# Nanobody variants against a DUF6894 family protein

The target is a DUF6894 family protein from the Sinorhizobium/Ensifer group.

Target sequence: MRRYLFNIYAAGVVSRDEVGRKYPSDGPAVAYGQRIVDELTKDDDYRDAVIDVITASGRLVARLISSEAPLVYHVGQPTRQVSLH

Starting nanobody, numbered sequentially along the chain: EVQLVESGGGLVQPGGSLRLSCAASGFTPGLYTMGWFRQAPGQEREFVAAINWSFGDTDYSDSAEGRFTISRDNAKNTVYLQMNSLKPEDTGVYFCARWDLLQPGRENYVWGQGTQVTVSS

In silico complex, binder last:
């Protein structure tokens, strides 16, 4: 079990997680973060929300945006769009 | 305004059990978590257990894992902490807390007044 932090970037504000949550590995932690960002972005005020999933030791595991974010095509692969303010 | 009232603390022998309750009043929309912290004399408040209110996901400190269970009753706006296999090191004041995921600093938490748990032979 490892403790992960979920820092939220939304509406021009950084919300730093002070408690975190334990997961056995990166995968479940990312899945939780994805549920949170998807719920947050249902509110138009937070539609550009981003969540950083970080280990307690400071390693950035993932940077998450809504799974409903528009795909943007460029050479090779589609990518999701996100805005940070 | 949200207010939290804890109950269920007491004196218990090692190996015993207690069930804490935290009744919340007032409604605030948003993504929030409710949970329990504890504080022994001369120590900082330490995290014990949490439940994400929207999803029901739970989390425990290492010391609580396997011995304590957090649960909720949505109809009563109440969170419970079932504490089993209690040890003297579990002694302290147990505080119910609620925090918004977008306002995560402890200065923004709503706290109850605390309930004393004493584990002694």
């Amino acid at each position: 079990m490892r403790r992960y932090l979920f820092n939220i970037y939304a509406a021009g504000v950084v919300s730093r997680d002070e408690v975190g949550r334990k997961y056995p590995s990166d995968g479940p932690a990312v899945a939780y973060g994805q549920r949170i960002v998807d719920e947050l972005t249902k509110d138009d005020d937070y539609r550009d929300a981003v969540i950083d999933v970080i280990t307690a030791s400071g390693r950035l595991v993932a940077r998450l945006i809504s799974s409903e974010a528009p795909l943007v095509y460029h050479v090779g692969q589609p990518t999701r769009q996100v805005s940070l303010h | 305004e949200v207010q939290l009232v804890e109950s269920g603390g007491g004196l218990v022998q090692p190996g015993g059990s207690l069930r804490l309750s935290c009744a919340a009043s007032g409604f605030t929309p948003g993504l929030y978590t409710m949970g329990w912290f504890r504080q022994a004399p001369g120590q900082e408040r330490e995290f014990v257990a949490a439940i994400n209110w929207s999803f029901g996901d739970t989390d425990y400190s290492d010391s609580a894992e396997g011995r304590f269970t957090i649960s909720r009753d949505n109809a009563k706006n109440t969170v419970y902490l079932q504490m089993n296999s209690l040890k003297p090191e579990d002694t302290g004041v147990y505080f119910c807390a609620r925090w918004d995921l977008l306002q995560p600093g402890r200065e923004n938490y709503v706290w109850g007044q605390g309930t004393q748990v004493t584990v002694s032979s």

All structures here are predicted, and each outcome comes from comparing modelled interfaces rather than from measurement.

## CDR3 and the target's Ser15 region

The first variant puts arginine in place of Trp99 in the binder's CDR3, and it is computed to be favorable. Tryptophan rests against the target's Val19. Arginine instead forms a salt bridge with Asp17 and hydrogen bonds to Ser15 and the backbone of Arg16, suggesting that this polar stretch suits a long, positive side chain. Nearby CDR3 residues give up some contact, while the binder's Leu31 and Phe37 gain packing. This variant becomes the current lead.

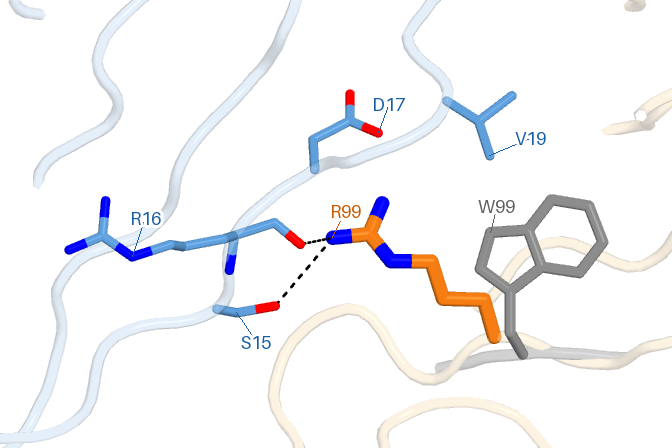
Arginine (orange) in place of Trp99 (gray), with the target's Ser15, Arg16, Asp17 and Val19 in blue. Dashes in these pictures mark polar contacts in a single prediction; only those that persist from model to model count as bonds in the text.

Serine in place of Gly105, also in CDR3, is computed to be strongly unfavorable against the current lead. Glycine only grazes the target's Val13, and serine only grazes Glu18, but the binder's Arg99 loses its hydrogen bond to the target backbone. The loop may need a conformation that glycine adopts more easily.

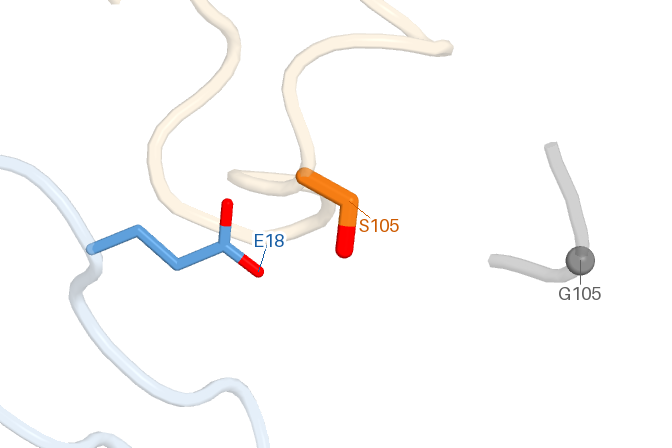
Serine in place of Gly105 near the target's Glu18, with the earlier binder superposed on the new pose.

With valine in place of Leu101 in CDR3, the computed effect is very unfavorable. Leucine lies against Ile36 on the target's helix while its backbone hydrogen bonds to Ser15. The valine variant has no reliable predicted placement, perhaps because the shorter side chain cannot reach the helix.

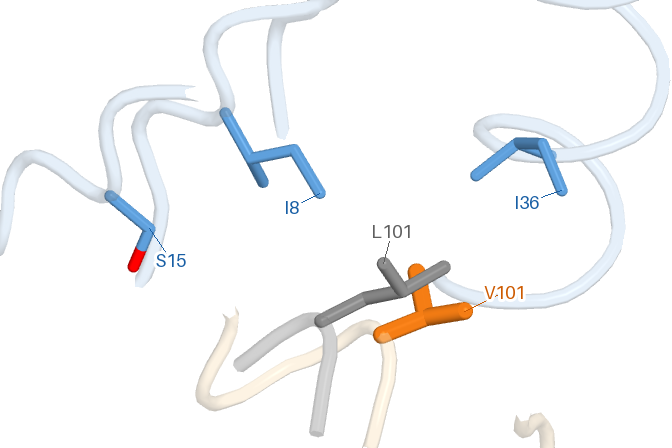
Valine in place of Leu101, with the target's Ile8, Ser15 and Ile36.

Tyrosine in place of Asn108, further along CDR3, is computed to be unfavorable. Asparagine brushes the target's Ser15 and Arg16, whereas tyrosine finds no consistent partner. A small polar group seems a better fit here than a ring.

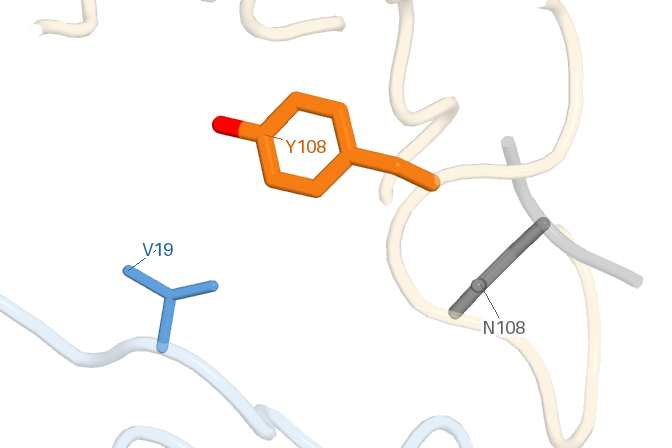
Tyrosine in place of Asn108, with the target's Val19 and the earlier binder superposed on the new pose.

## CDR2 across the helix and strands

Putting asparagine in place of Phe55 in CDR2 is computed to be highly unfavorable. The phenylalanine ring covers Arg35 and Ile36 on the target's helix, and without it the binder's position becomes uncertain. A small amide probably cannot supply that broad nonpolar surface.

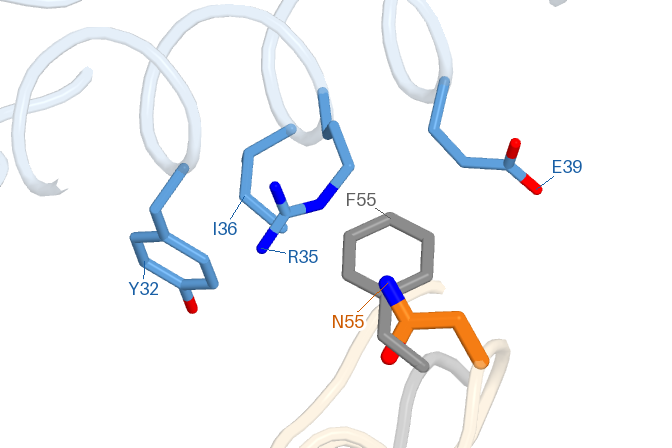
Asparagine in place of Phe55, with the target's Tyr32, Arg35, Ile36 and Glu39.

A variant with tyrosine in place of Asp59 in CDR2 is computed to be strongly unfavorable. Aspartate pairs with the target's Arg3, sits against Arg21 and accepts a hydrogen bond from the backbone of Lys22. Tyrosine removes the negative charge and adds bulk among these basic strand residues, which may be why no dependable complex emerges.

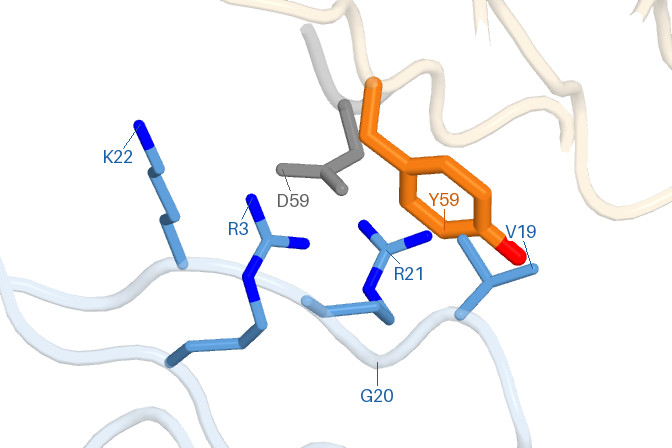
Tyrosine in place of Asp59, with the target's Arg3, Val19, Gly20, Arg21 and Lys22.

## CDR3 and CDR1 at the hydrophobic patch

Isoleucine in place of Leu101 in CDR3 is computed to be very unfavorable. Leucine spans the target's Ser15 and Ile36, but with its isomer the binder cannot be placed with confidence. Isoleucine and valine both branch next to the backbone, so shape is a likelier shared explanation than size or hydrophobicity.

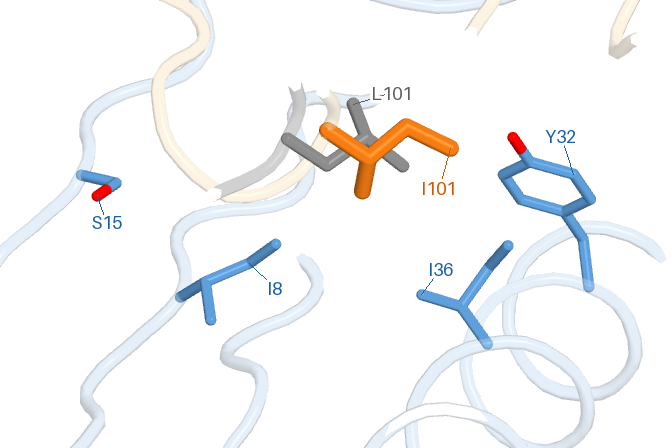
Isoleucine in place of Leu101, with the target's Ile8, Ser15, Tyr32 and Ile36.

At the neighboring position, phenylalanine in place of Leu102 is computed to be favorable. Leucine contacts the target's Ile8, Leu40 and Tyr46. Phenylalanine keeps those partners and extends to Ala10, Val13 and Ser15, although the binder's Leu31 slips off the target's Ile36. The ring appears to fill this largely nonpolar patch more completely. The current lead now carries Arg99 and Phe102.

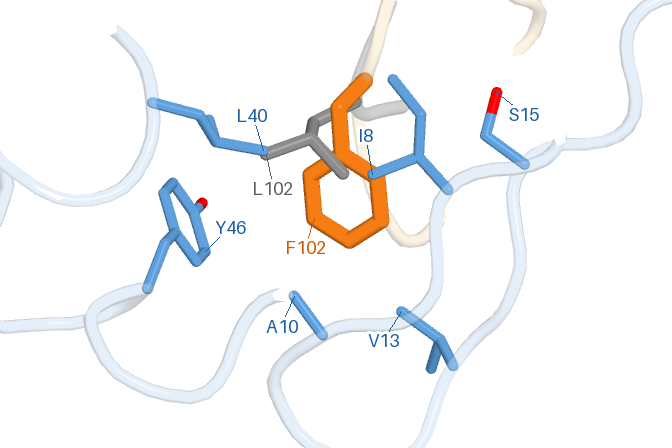
Phenylalanine in place of Leu102, with the target's Ile8, Ala10, Val13, Ser15, Leu40 and Tyr46.

For alanine in place of Pro104 in CDR3, the computed outcome is strongly unfavorable. Proline nestles against the target's Val13 and Tyr46. With alanine that packing disappears, and the backbones of binder residues 102 to 104 hydrogen bond to the target's Ser15. Meanwhile, Phe102 stops packing against Ile8 and Ser15, and the binder's Asn108 loses the hydrogen bond it makes to Ser15 in the current lead. The new backbone bonds apparently do not repay the disturbed fit.

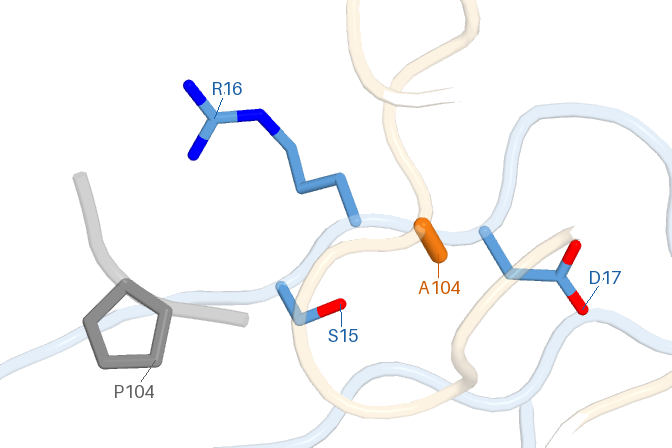
Alanine in place of Pro104, with the target's Ser15, Arg16 and Asp17 and the earlier binder superposed on the new pose.

In CDR1, isoleucine in place of Leu31 is computed to be unfavorable. Both side chains meet Glu39 and Leu40 on the target's helix, and the binder's Asp57 even gains contact with the target's Tyr32. The contacts do not explain this result.

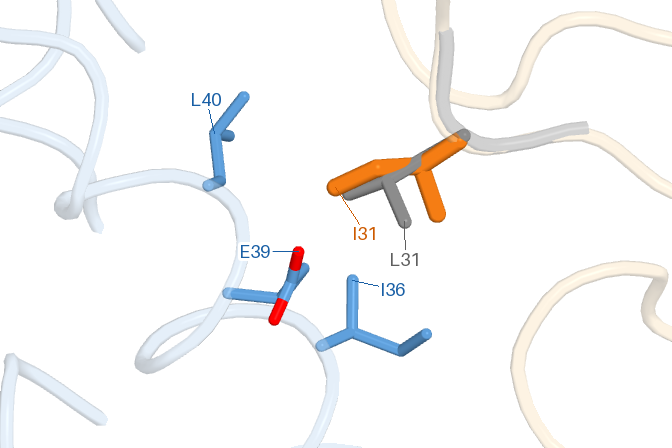
Isoleucine in place of Leu31, with the target's Ile36, Glu39 and Leu40.

Glycine in place of Pro104, back in CDR3, is computed to be highly unfavorable. As with alanine, proline's packing gives way to backbone hydrogen bonds with the target's Ser15, and the binder's Asn108 loses its bond there. Phe102 also loses packing against the target's Ser15 and Leu40, while Phe55 picks up Glu39. Together, the two replacements suggest that proline both supplies a nonpolar surface and holds the loop in shape.

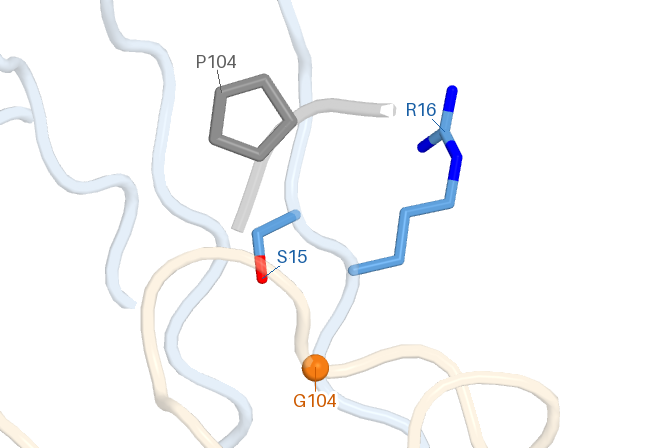
Glycine in place of Pro104, with the target's Ser15 and Arg16 and the earlier binder superposed on the new pose.

## Around the target's arginines and Tyr32

Aspartate in place of Thr33 in CDR1 is computed to be roughly neutral. Threonine has no persistent target contact, while aspartate forms a salt bridge with the target's Arg21. The binder's Phe55 and Asp57 also gain contacts, but its Asn52 loses a hydrogen bond to the target's Tyr32. The cost of stripping water from the charges may offset the new pairing. The edit is not carried forward.

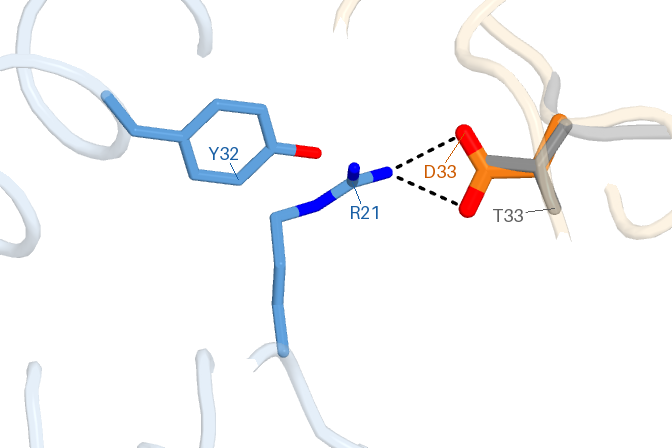
Aspartate in place of Thr33, with the target's Arg21 and Tyr32.

Placing tryptophan in place of Asp57 in CDR2 is computed to be very unfavorable. Aspartate makes a salt bridge with Arg35 on the target's helix, and the tryptophan variant settles into no trustworthy arrangement. Lost charge, added bulk or both could be responsible.

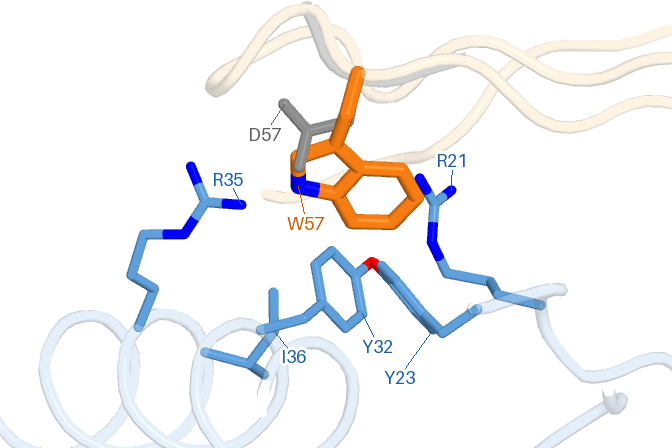
Tryptophan in place of Asp57, superposed on the earlier design's pose, with the target's Arg21, Tyr23, Tyr32, Arg35 and Ile36.

The computed effect of glutamate in place of Asp59 in CDR2 is strongly unfavorable. Aspartate engages the target's Arg3, Arg21 and Lys22, whereas glutamate leaves the binding geometry unresolved despite having the same charge. Taken with the tyrosine variant, this suggests that the site needs aspartate's short reach.

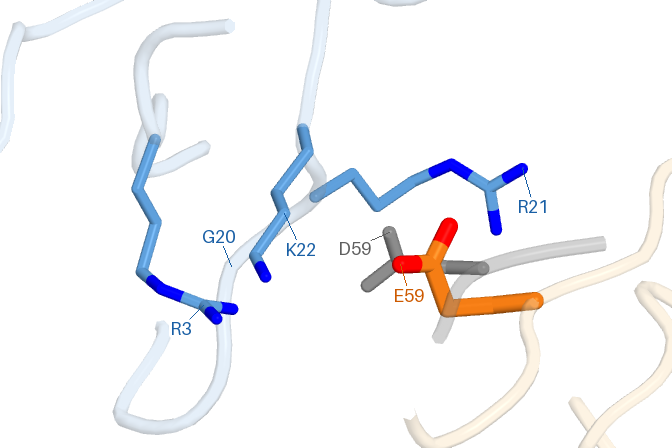
Glutamate in place of Asp59, with the target's Arg3, Gly20, Arg21 and Lys22.

Leucine in place of Phe55 in CDR2 is computed to be unfavorable. Where the ring presses against the target's Arg35 and Ile36, leucine only skims these residues and Tyr32. The penalty is smaller than with asparagine, consistent with a site that prefers a nonpolar side chain, ideally a broad one.

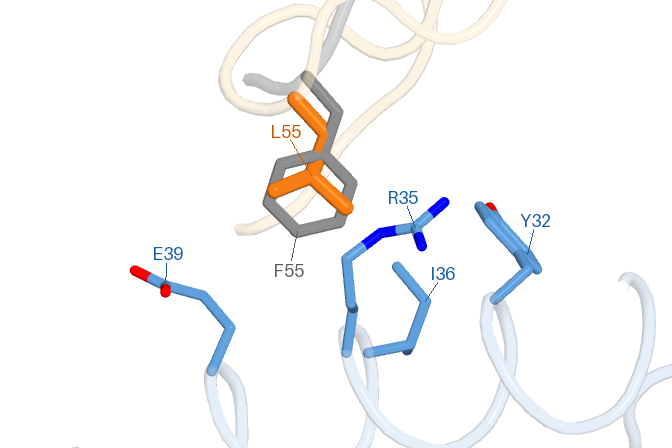
Leucine in place of Phe55, with the target's Tyr32, Arg35, Ile36 and Glu39.

With leucine in place of Asn52 in CDR2, the variant is computed to be favorable. Asparagine's hydrogen bond to the target's Tyr32 gives way to light contact with Tyr32 and Ile36. The binder's Leu31 regains Ile36, while Phe55 loses it and Phe102 loses the target's Leu40. A nonpolar residue may suit this face of the helix, though these mixed changes offer no clear explanation. Leu52 joins the current lead.

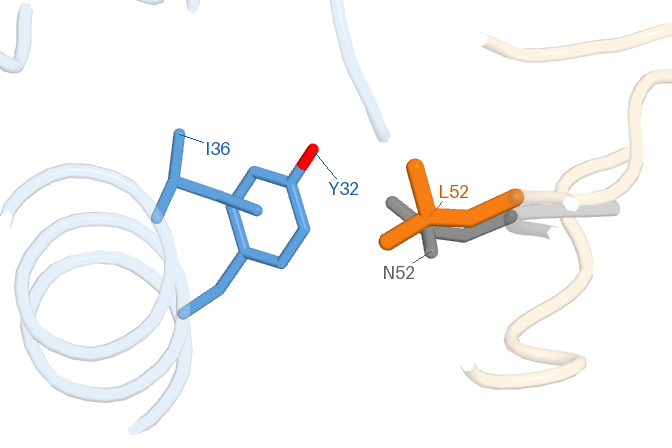
Leucine in place of Asn52, with the target's Tyr32 and Ile36.

Phenylalanine in place of Asp57 in CDR2 is computed to be highly unfavorable. It removes the acid that pairs with the target's Arg35, and the predicted complex is too uncertain to interpret. As with tryptophan, the effect of losing the charge cannot be separated from that of adding a ring.

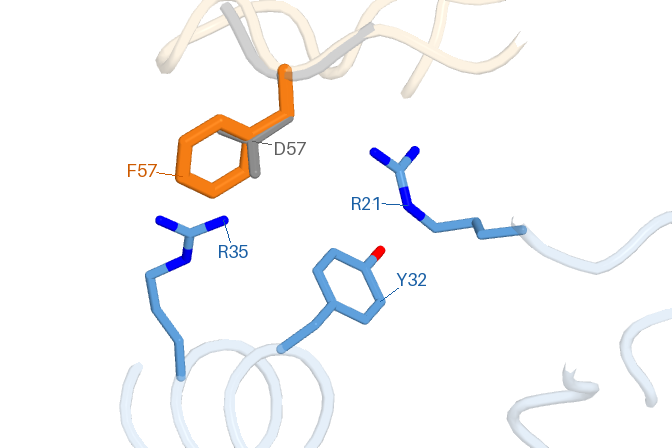
Phenylalanine in place of Asp57, superposed on the earlier design's pose, with the target's Arg21, Tyr32 and Arg35.

## The whole interface

The best design in the series has leucine in place of Asn52, arginine in place of Trp99 and phenylalanine in place of Leu102. It is computed to be far more favorable than the start, and its interface is predicted with confidence.

Final sequence: EVQLVESGGGLVQPGGSLRLSCAASGFTPGLYTMGWFRQAPGQEREFVAAILWSFGDTDYSDSAEGRFTISRDNAKNTVYLQMNSLKPEDTGVYFCARRDLFQPGRENYVWGQGTQVTVSS

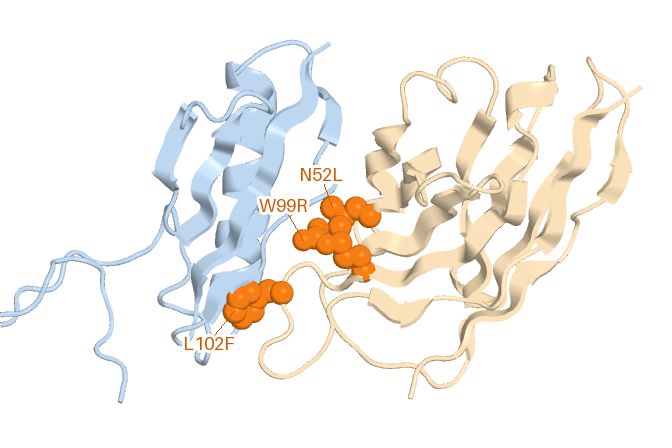
The final complex, with the target in pale blue, the binder in pale orange and the side chains that differ from the start as orange spheres.

In CDR3, the predictions favor arginine at 99 facing the target's Asp17, leucine at 101 against Ile36, and phenylalanine at 102 in the patch around Ile8, Val13 and Tyr46. They also favor keeping the binder's Pro104 and Gly105, probably for loop shape, and the small polar Asn108 beside the target's Ser15.

Along the target's helix, the preferred binder residues are leucine at 31 and 52, phenylalanine at 55, and aspartate at 57 opposite Arg35. The basic strand surface calls for aspartate at binder position 59. The framework takes part too, although no variant tests it: its Phe37 and Phe47 lie against the target's Val19, its Tyr60 backbone hydrogen bonds to Arg3 and Lys22, and its Asp62 and Glu65 pair with Lys22.

The predictions argue against branching next to the backbone at binder positions 31 and 101, aromatic rings at 57, 59 and 108, and smaller side chains at 55 and 104. Even a slightly longer acid is disfavored at 59, as are extra backbone hydrogen bonds that come at the expense of CDR3 packing.